Scientist: The target is a DUF3783 domain-containing protein from Lachnospiraceae: MEQSKILLYNLKSAKGSKIEKLCKRLSIEVKHVVEEEYLNSIGNLAGTLEKKEDNQLNGRTEEAFQDEMFIMVNFTDSLLDQFLKEYRKTHIDSVSLRAIMTPNNQVWNSYELYHELCRERDAMKAFE

The starting nanobody, numbered sequentially, is: EVQLVESGGGLVQAGGSLRLSCVASGIPLRYFPTAWYRQPPGNERDWVATIYDDKTKYADSVKGRFTVSRDNAKNTLYLQMNSLEPEDTATYYCWDYLYVIWGQGTLVTVSS

Predicted starting complex, target first:
């Protein structure tokens, strides 16, 4: 069985600490992603992909986003159910930008995933 | 393989009905918001409806005419479209917020 992980962004707060404690109870490895890693693929950050030799995105600068986000890696269906149930029971404030790493999105970097999550969230706001 | 596949589109007369389906493979739909969007010809993609935790929300332009639902056993998202109007002509996409994935789309053409 591969190790379950969670990638945390901008969660060095009290909320982030509650999430870490929950993850420790469920044997989920925690990684805090720092700005200089945002151009690496999600799969590289998760340890499922090798870092590519040609890192041509390092010359492009986007201002680091400040929004809280987390990415769940190698969660079984039962672990996901348990994590979400425990999250609600412990009354941890929500993190609106959440994703599961998939074969499709593991090749994206953190900026690409962040913008996709924000675009759809913002579009929904415009219609409510 | 992880994918969303839309179906049920076609040509329909104004006032008619269609039911769209979005079948998910490799991802369970039950955990987070899933939504329908549409892209009219020559325009940007617009939000249509969302289902989350058995709650539904709709764009004003479709309220009362469209119903979104989800069958977790079949891992399928539905959009029931009634009283269709020519302005509903678009390619319809399903979207899963947690897995960050779009379907390929299904075309709906409403003729007057």
């Amino acid at each position: 069985m591969e190790q379950s992980k969670i990638l945390l962004y901008n969660l060095k707060s009290a909320k982030g600490s509650k999430i870490e404690k929950l993850c420790k109870r469920l044997s989920i490895e925690v990684k805090h992603v720092v700005e200089e890693e945002y151009l690496n693929s999600i799969g590289n950050l998760a340890g499922t992909l090798e870092k590519k030799e040609d890192n041509q995105l390092n010359g492009r600068t986007e201002e680091a986003f400040q929004d809280e986000m987390f990415i769940m890696v190698n969660f079984t269906d039962s672990l996901l159910d348990q994590f979400l149930k425990e999250y609600r029971k412990t009354h941890i404030d929500s993190v609106s930008l959440r994703a599961i790493m998939t074969p499709n999105n593991q090749v994206w970097n953190s900026y690409e995933l962040y913008h996709e999550l924000c675009r759809e969230r913002d579009a929904m706001k415009a219609f409510e | 393989e992880v994918q969303l596949v839309e179906s049920g589109g076609g040509l329909v007369q104004a006032g008619g009905s269609l039911r769209l389906s979005c079948v998910a493979s490799g991802i369970p739909l039950r955990y987070f918001p899933t939504a329908w969007y549409r892209q009219p010809p020559g325009n940007e993609r617009d939000w249509v409806a969302t289902i989350y935790d058995d709650k539904t929300k709709y764009a004003d332009s479709v309220k009362g005419r469209f119903t979104v639902s989800r069958d977790n056993a079949k891992n399928t998202l539905y959009l029931q479209m009634n009283s269709l109007e020519p302005e509903d002509t678009a390619t319809y996409y399903c979207w899963d917020y947690l897995y960050v994935i779009w379907g390929q789309g299904t075309l709906v053409t409403v003729s007057s």

Colleague: All structures and binding effects here are computed rather than measured, so they could be mistaken.

Scientist: Is I101K, in the binder's CDR3, predicted to improve binding?

Colleague: No, it is predicted to make binding worse. A hydrophobic side chain becomes a positive one, but neither design has a reliable pose, so contacts can't explain the loss.

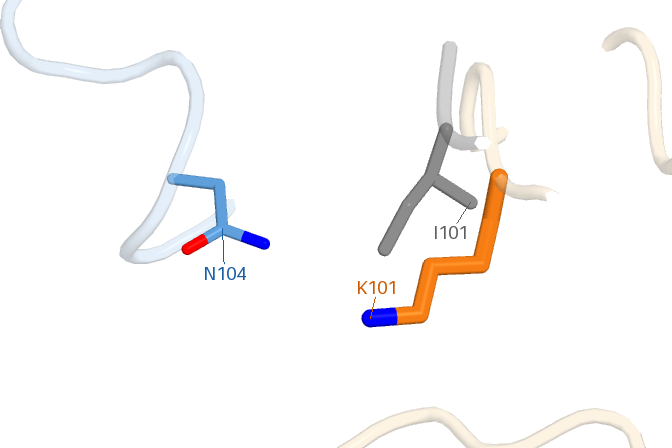
Binder edit I101K near target N104, with the old side chain gray, the new one orange and target residues blue. Throughout, dashed lines are the polar contacts of just the one model drawn; the text counts only contacts that most of the models share.

Scientist: Do F32I in CDR1 and Y99D in CDR3 undermine the running best?

Colleague: Yes, predicted binding falls. Two aromatic rings go at once, and with the binder's placement still uncertain, neither edit can be singled out.

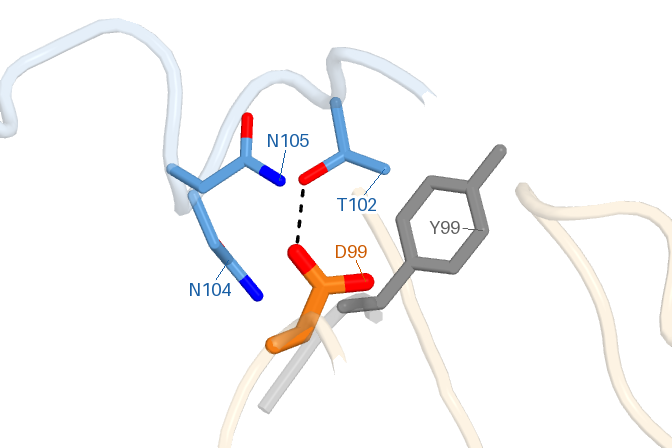
Y99D near target T102, N104 and N105, with the old binder laid onto the new pose.

Scientist: Does binding survive R30W in CDR1 and L98N in CDR3 intact?

Colleague: No, it weakens in the prediction. One edit swaps a positive charge for a bulky ring and the other makes a hydrophobic position polar, but no trustworthy pose shows which matters.

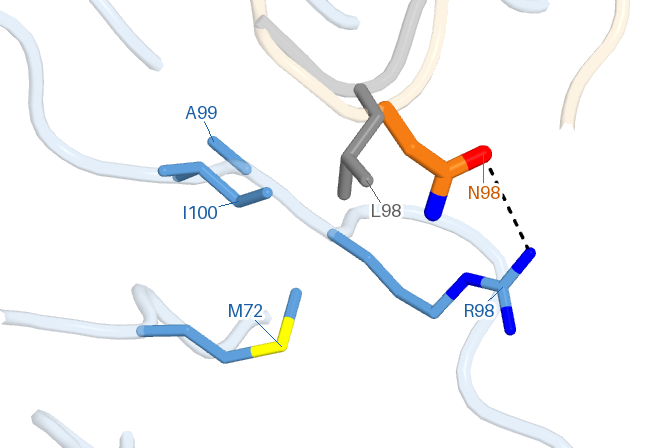
L98N near target M72, R98, A99 and I100.

Scientist: How would binding shift if CDR3 took on W95L?

Colleague: It is expected to weaken. Leucine keeps the position hydrophobic with less bulk. The docking stays unresolved, leaving the cause open.

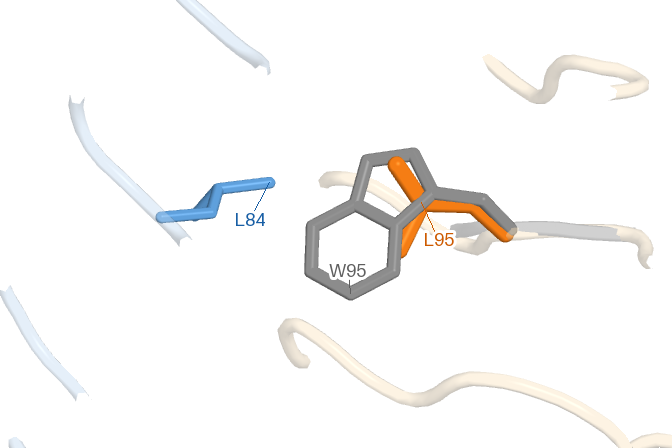
W95L near target L84, with the old binder laid onto the new pose.

Scientist: Is the effect of Y97Q with Y99D on affinity positive, negative or null?

Colleague: Negative, as computed. Both CDR3 tyrosines give way to smaller polar residues. Losing aromatic surface may hurt, though there are no dependable contacts to confirm it.

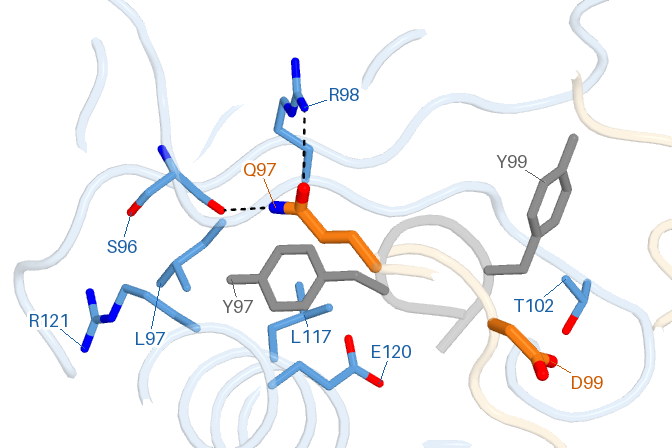
Y97Q and Y99D near target residues including R98, T102, L117 and E120.

Scientist: Are Y31D in CDR1 and D53N in CDR2 likely to harm binding?

Colleague: No, they are predicted to be about neutral. A negative charge effectively moves between loops, and the binder still has no settled position.

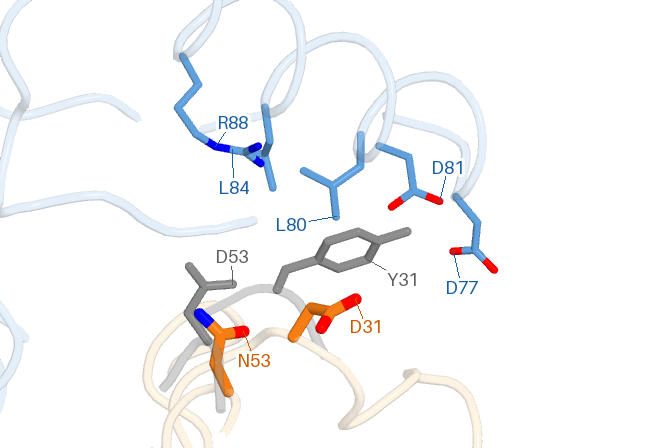
Y31D and D53N near target D77, L80, D81, L84 and R88.

Scientist: Does Y31M with Y99W improve binding?

Colleague: No, modelled binding gets worse. CDR1 gains a flexible side chain and CDR3 a larger ring, without yielding a pose firm enough to interpret. The starting design remains the running best.

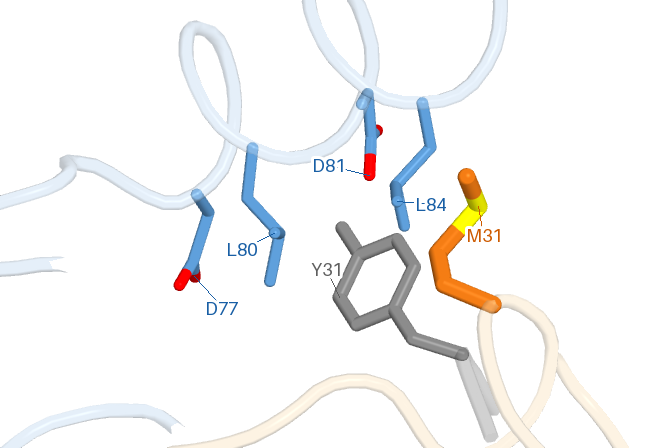
Y31M near target D77, L80, D81 and L84.

Scientist: Do Y31F in CDR1 and K55R in CDR2 undermine the running best?

Colleague: No, they build on it in the prediction, and both are carried forward. A confident pose emerges. Binder F31 rests against D77, L80, D81 and L84 on a target helix, where the leucines plausibly suit a nonpolar ring. Binder R55 lies against target F127 and hydrogen-bonds to its backbone. This mutant alone can't divide the credit.

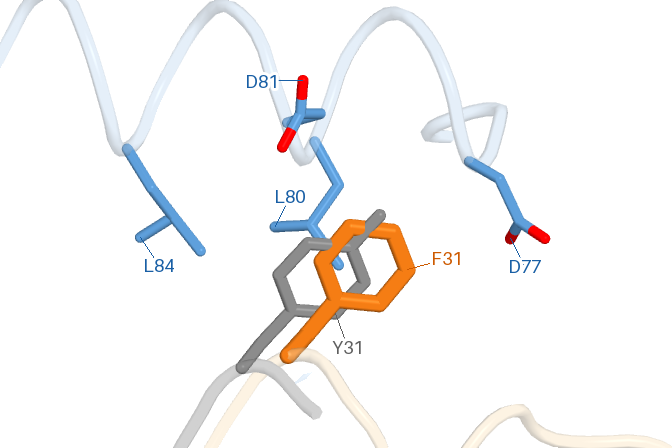
Y31F near target D77, L80, D81 and L84.

Scientist: Does binding survive P33A, in CDR1, intact?

Colleague: Yes, and predicted binding improves greatly, so A33 joins the running best. Alanine touches target M124 just as proline does, while binder L98 loses its contact with target L80. Those contacts don't explain the gain. Removing proline's rigid ring may let the loop settle better.

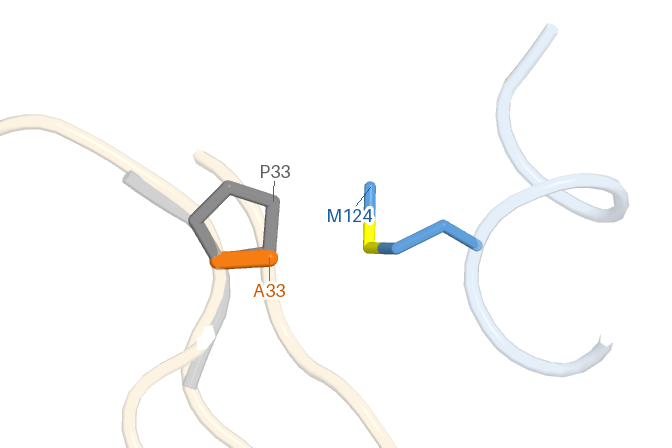
P33A beside target M124.

Scientist: How would binding shift if the binder took on F31Y, restoring the tyrosine?

Colleague: It would likely weaken, by the prediction. Tyrosine keeps the packing against target L80, D81 and L84 and adds hydrogen bonds to D81 and the D77 backbone. However, neither it nor binder P28 packs against D77 any longer. I infer that the hydroxyl's bonds don't repay the disturbed fit and the cost of shedding water. F31 stays.

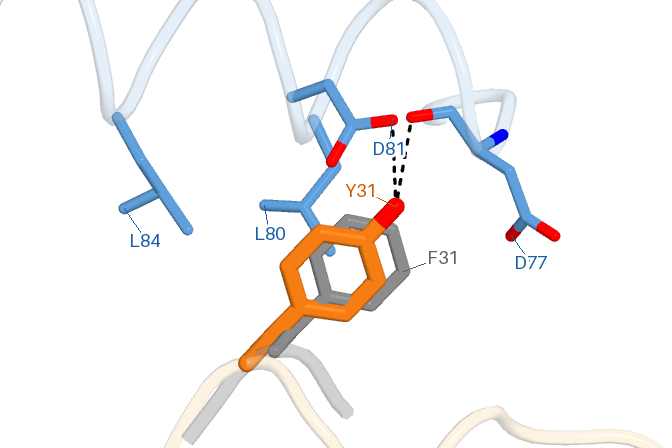
F31Y near target D77, L80, D81 and L84.

Scientist: Is the effect of W95R, in CDR3, positive, negative or null?

Colleague: Positive for predicted affinity, and it is kept. Tryptophan only leans on the target's helical E116 and E120, whereas arginine forms salt bridges with both and hydrogen-bonds to the E116 backbone. Matching that acidic patch seems to outweigh several costs. The arginine sits near the target's positive R119, binder V100 loses contact with target A99 and L117, and binder W102 loses its hydrogen bond to E116.

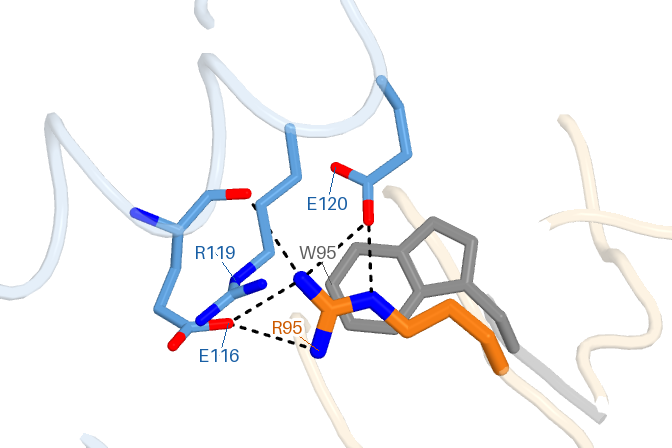
W95R near target E116, R119 and E120.

Scientist: Are F31H and R55S together likely to be harmful?

Colleague: Yes, likely harmful according to the prediction. Histidine still touches target L80, D81 and L84 and gains a hydrogen bond to D81, but stops packing against D77. Serine touches target F127 without arginine's backbone bond. The histidine echoes the tyrosine result, although either edit could be responsible.

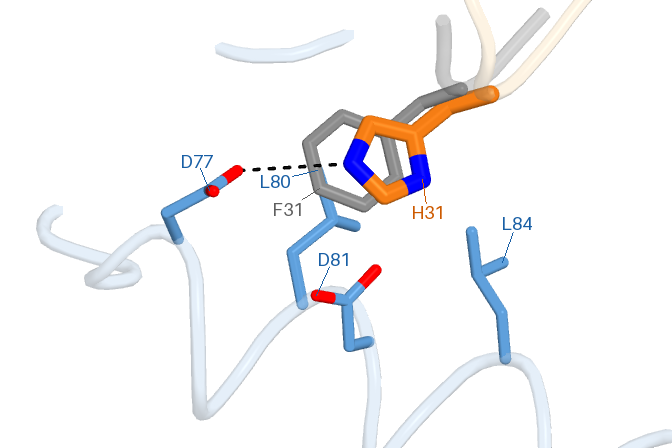
F31H near target D77, L80, D81 and L84.

Scientist: Does R55K on its own improve binding?

Colleague: No, it's roughly neutral in the prediction, and the running best keeps R55. Lysine still lies against target F127 but lacks the backbone hydrogen bond, so that bond appears dispensable. This hints that Y31F mattered more in the earlier pair.

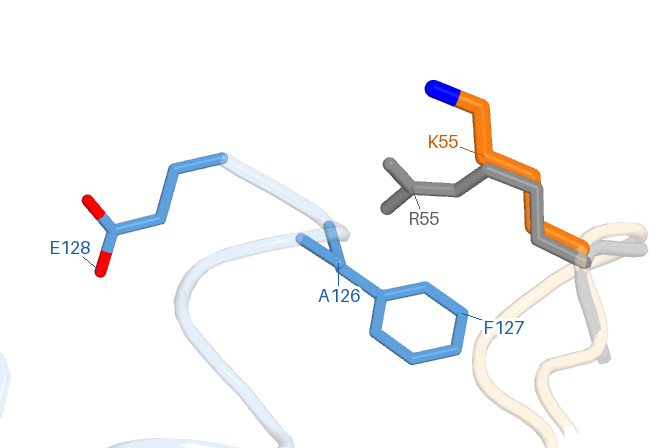
R55K near target A126, F127 and E128.

Scientist: Do P28N in CDR1 and D54G in CDR2 undermine what the running best does well?

Colleague: No, predicted binding improves, and both are adopted. Proline merely touches target D77, while asparagine hydrogen-bonds to it, a natural role for an amide beside a carboxylate. Binder position 54 has no lasting target contact either way. Elsewhere, binder R95 now packs against E120 and clears R119, and binder Y97 reaches target A123. Glycine could be helping indirectly, so the credit belongs to the pair.

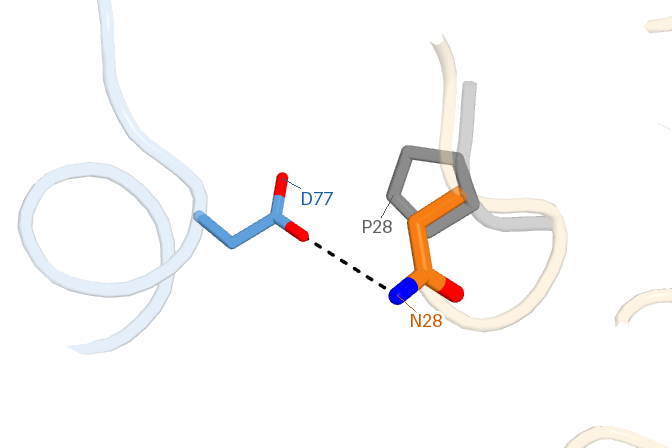
P28N beside target D77.

Scientist: Does binding survive R30N in CDR1 and R95P in CDR3 intact?

Colleague: No, predicted binding drops sharply and the pose becomes unreliable. In the running best, binder R30 forms a salt bridge with target D81, and R95 with E116 and E120. Neither replacement carries a charge, and proline may also distort the backbone. The two effects can't be separated.

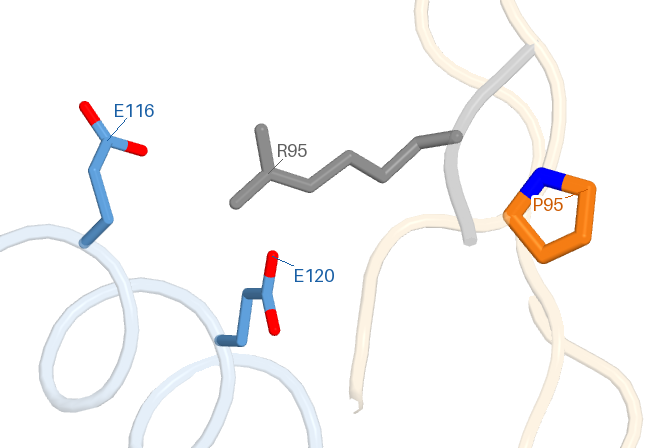
R95P near target E116 and E120.

Scientist: How would binding shift with R30E and Y99W?

Colleague: It is expected to weaken greatly, again with no dependable pose. Glutamate would face target D81 with a like charge where arginine forms a salt bridge. Binder Y99 fits against target I100 and T102 and makes a backbone hydrogen bond with N105, and tryptophan may be too bulky there. Either edit could account for the loss.

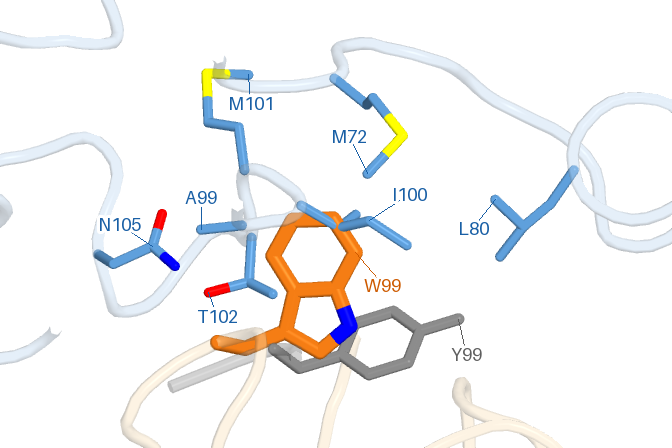
Y99W near target residues including I100, T102 and N105, with the mutant laid onto the earlier design's pose.

Scientist: Is the effect of Y99Q alone positive, negative or null?

Colleague: Strongly negative for predicted affinity. Glutamine gives up tyrosine's contacts with target I100 and T102 and only grazes N105, while binder Y97 loses target A123. New hydrogen bonds from binder Y37 to E120 and from R95 to the E116 backbone don't compensate, nor does binder V100 reaching L117. The tyrosine ring seems to anchor CDR3.

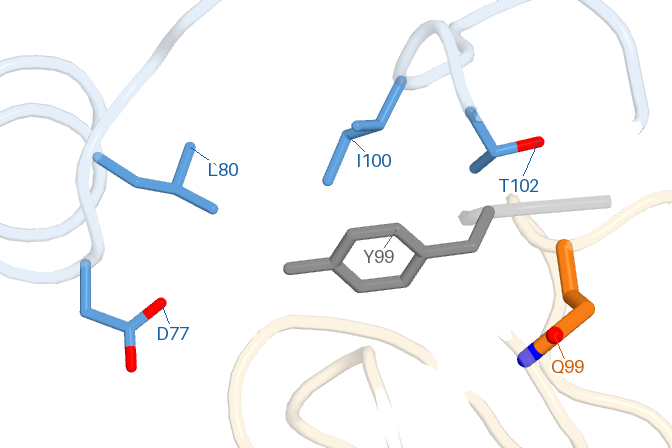
Y99Q near target D77, L80, I100 and T102.

Scientist: Which design is best overall?

Colleague: The one carrying P28N, Y31F, P33A, D54G, K55R and W95R. It has a confident interface and is predicted to bind far better than the start: EVQLVESGGGLVQAGGSLRLSCVASGINLRFFATAWYRQPPGNERDWVATIYDGRTKYADSVKGRFTVSRDNAKNTLYLQMNSLEPEDTATYYCRDYLYVIWGQGTLVTVSS

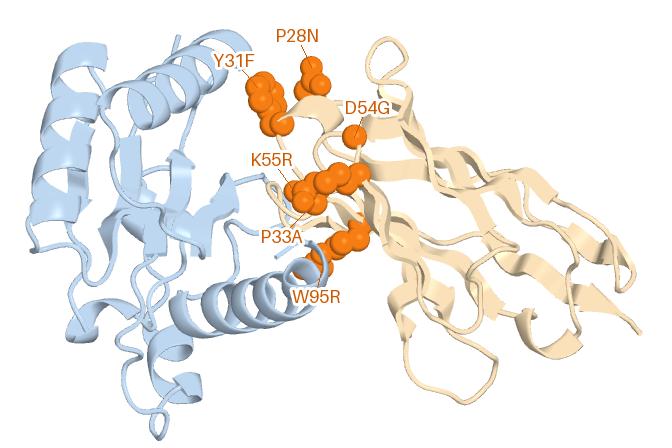
The final complex, with the target pale blue, the binder pale orange and side chains that differ from the start as orange spheres.

Scientist: What does this target want from a binder?

Colleague: The predictions favor well-fitted nonpolar surfaces alongside partners for the target's acids. In CDR1, that means phenylalanine at 31 against target D77, L80 and D81, and a small alanine at 33 against M124. Next to them, binder R30 pairs with D81 and N28 hydrogen-bonds to D77, though neither is tested alone.

In CDR3, they favor arginine at 95 for target E116 and E120, and tyrosine at 99 for I100 and T102. Binder L98 lies along the target's strand from R98 to I100, with a backbone hydrogen bond to I100. Binder Y97 covers target E120, A123 and M124, and binder V100 meets W108, L113 and E116. In CDR2, T50, Y52, R55 and K57 gather around target F127, with lysine serving about as well as arginine at 55.

The predictions argue against a polar ring at binder position 31, proline at 33, replacing Y99, or stripping the positive charges that face the target's acids. Extra hydrogen bonds are a poor guide here, since several mutants gain them while losing packing and are predicted to bind worse.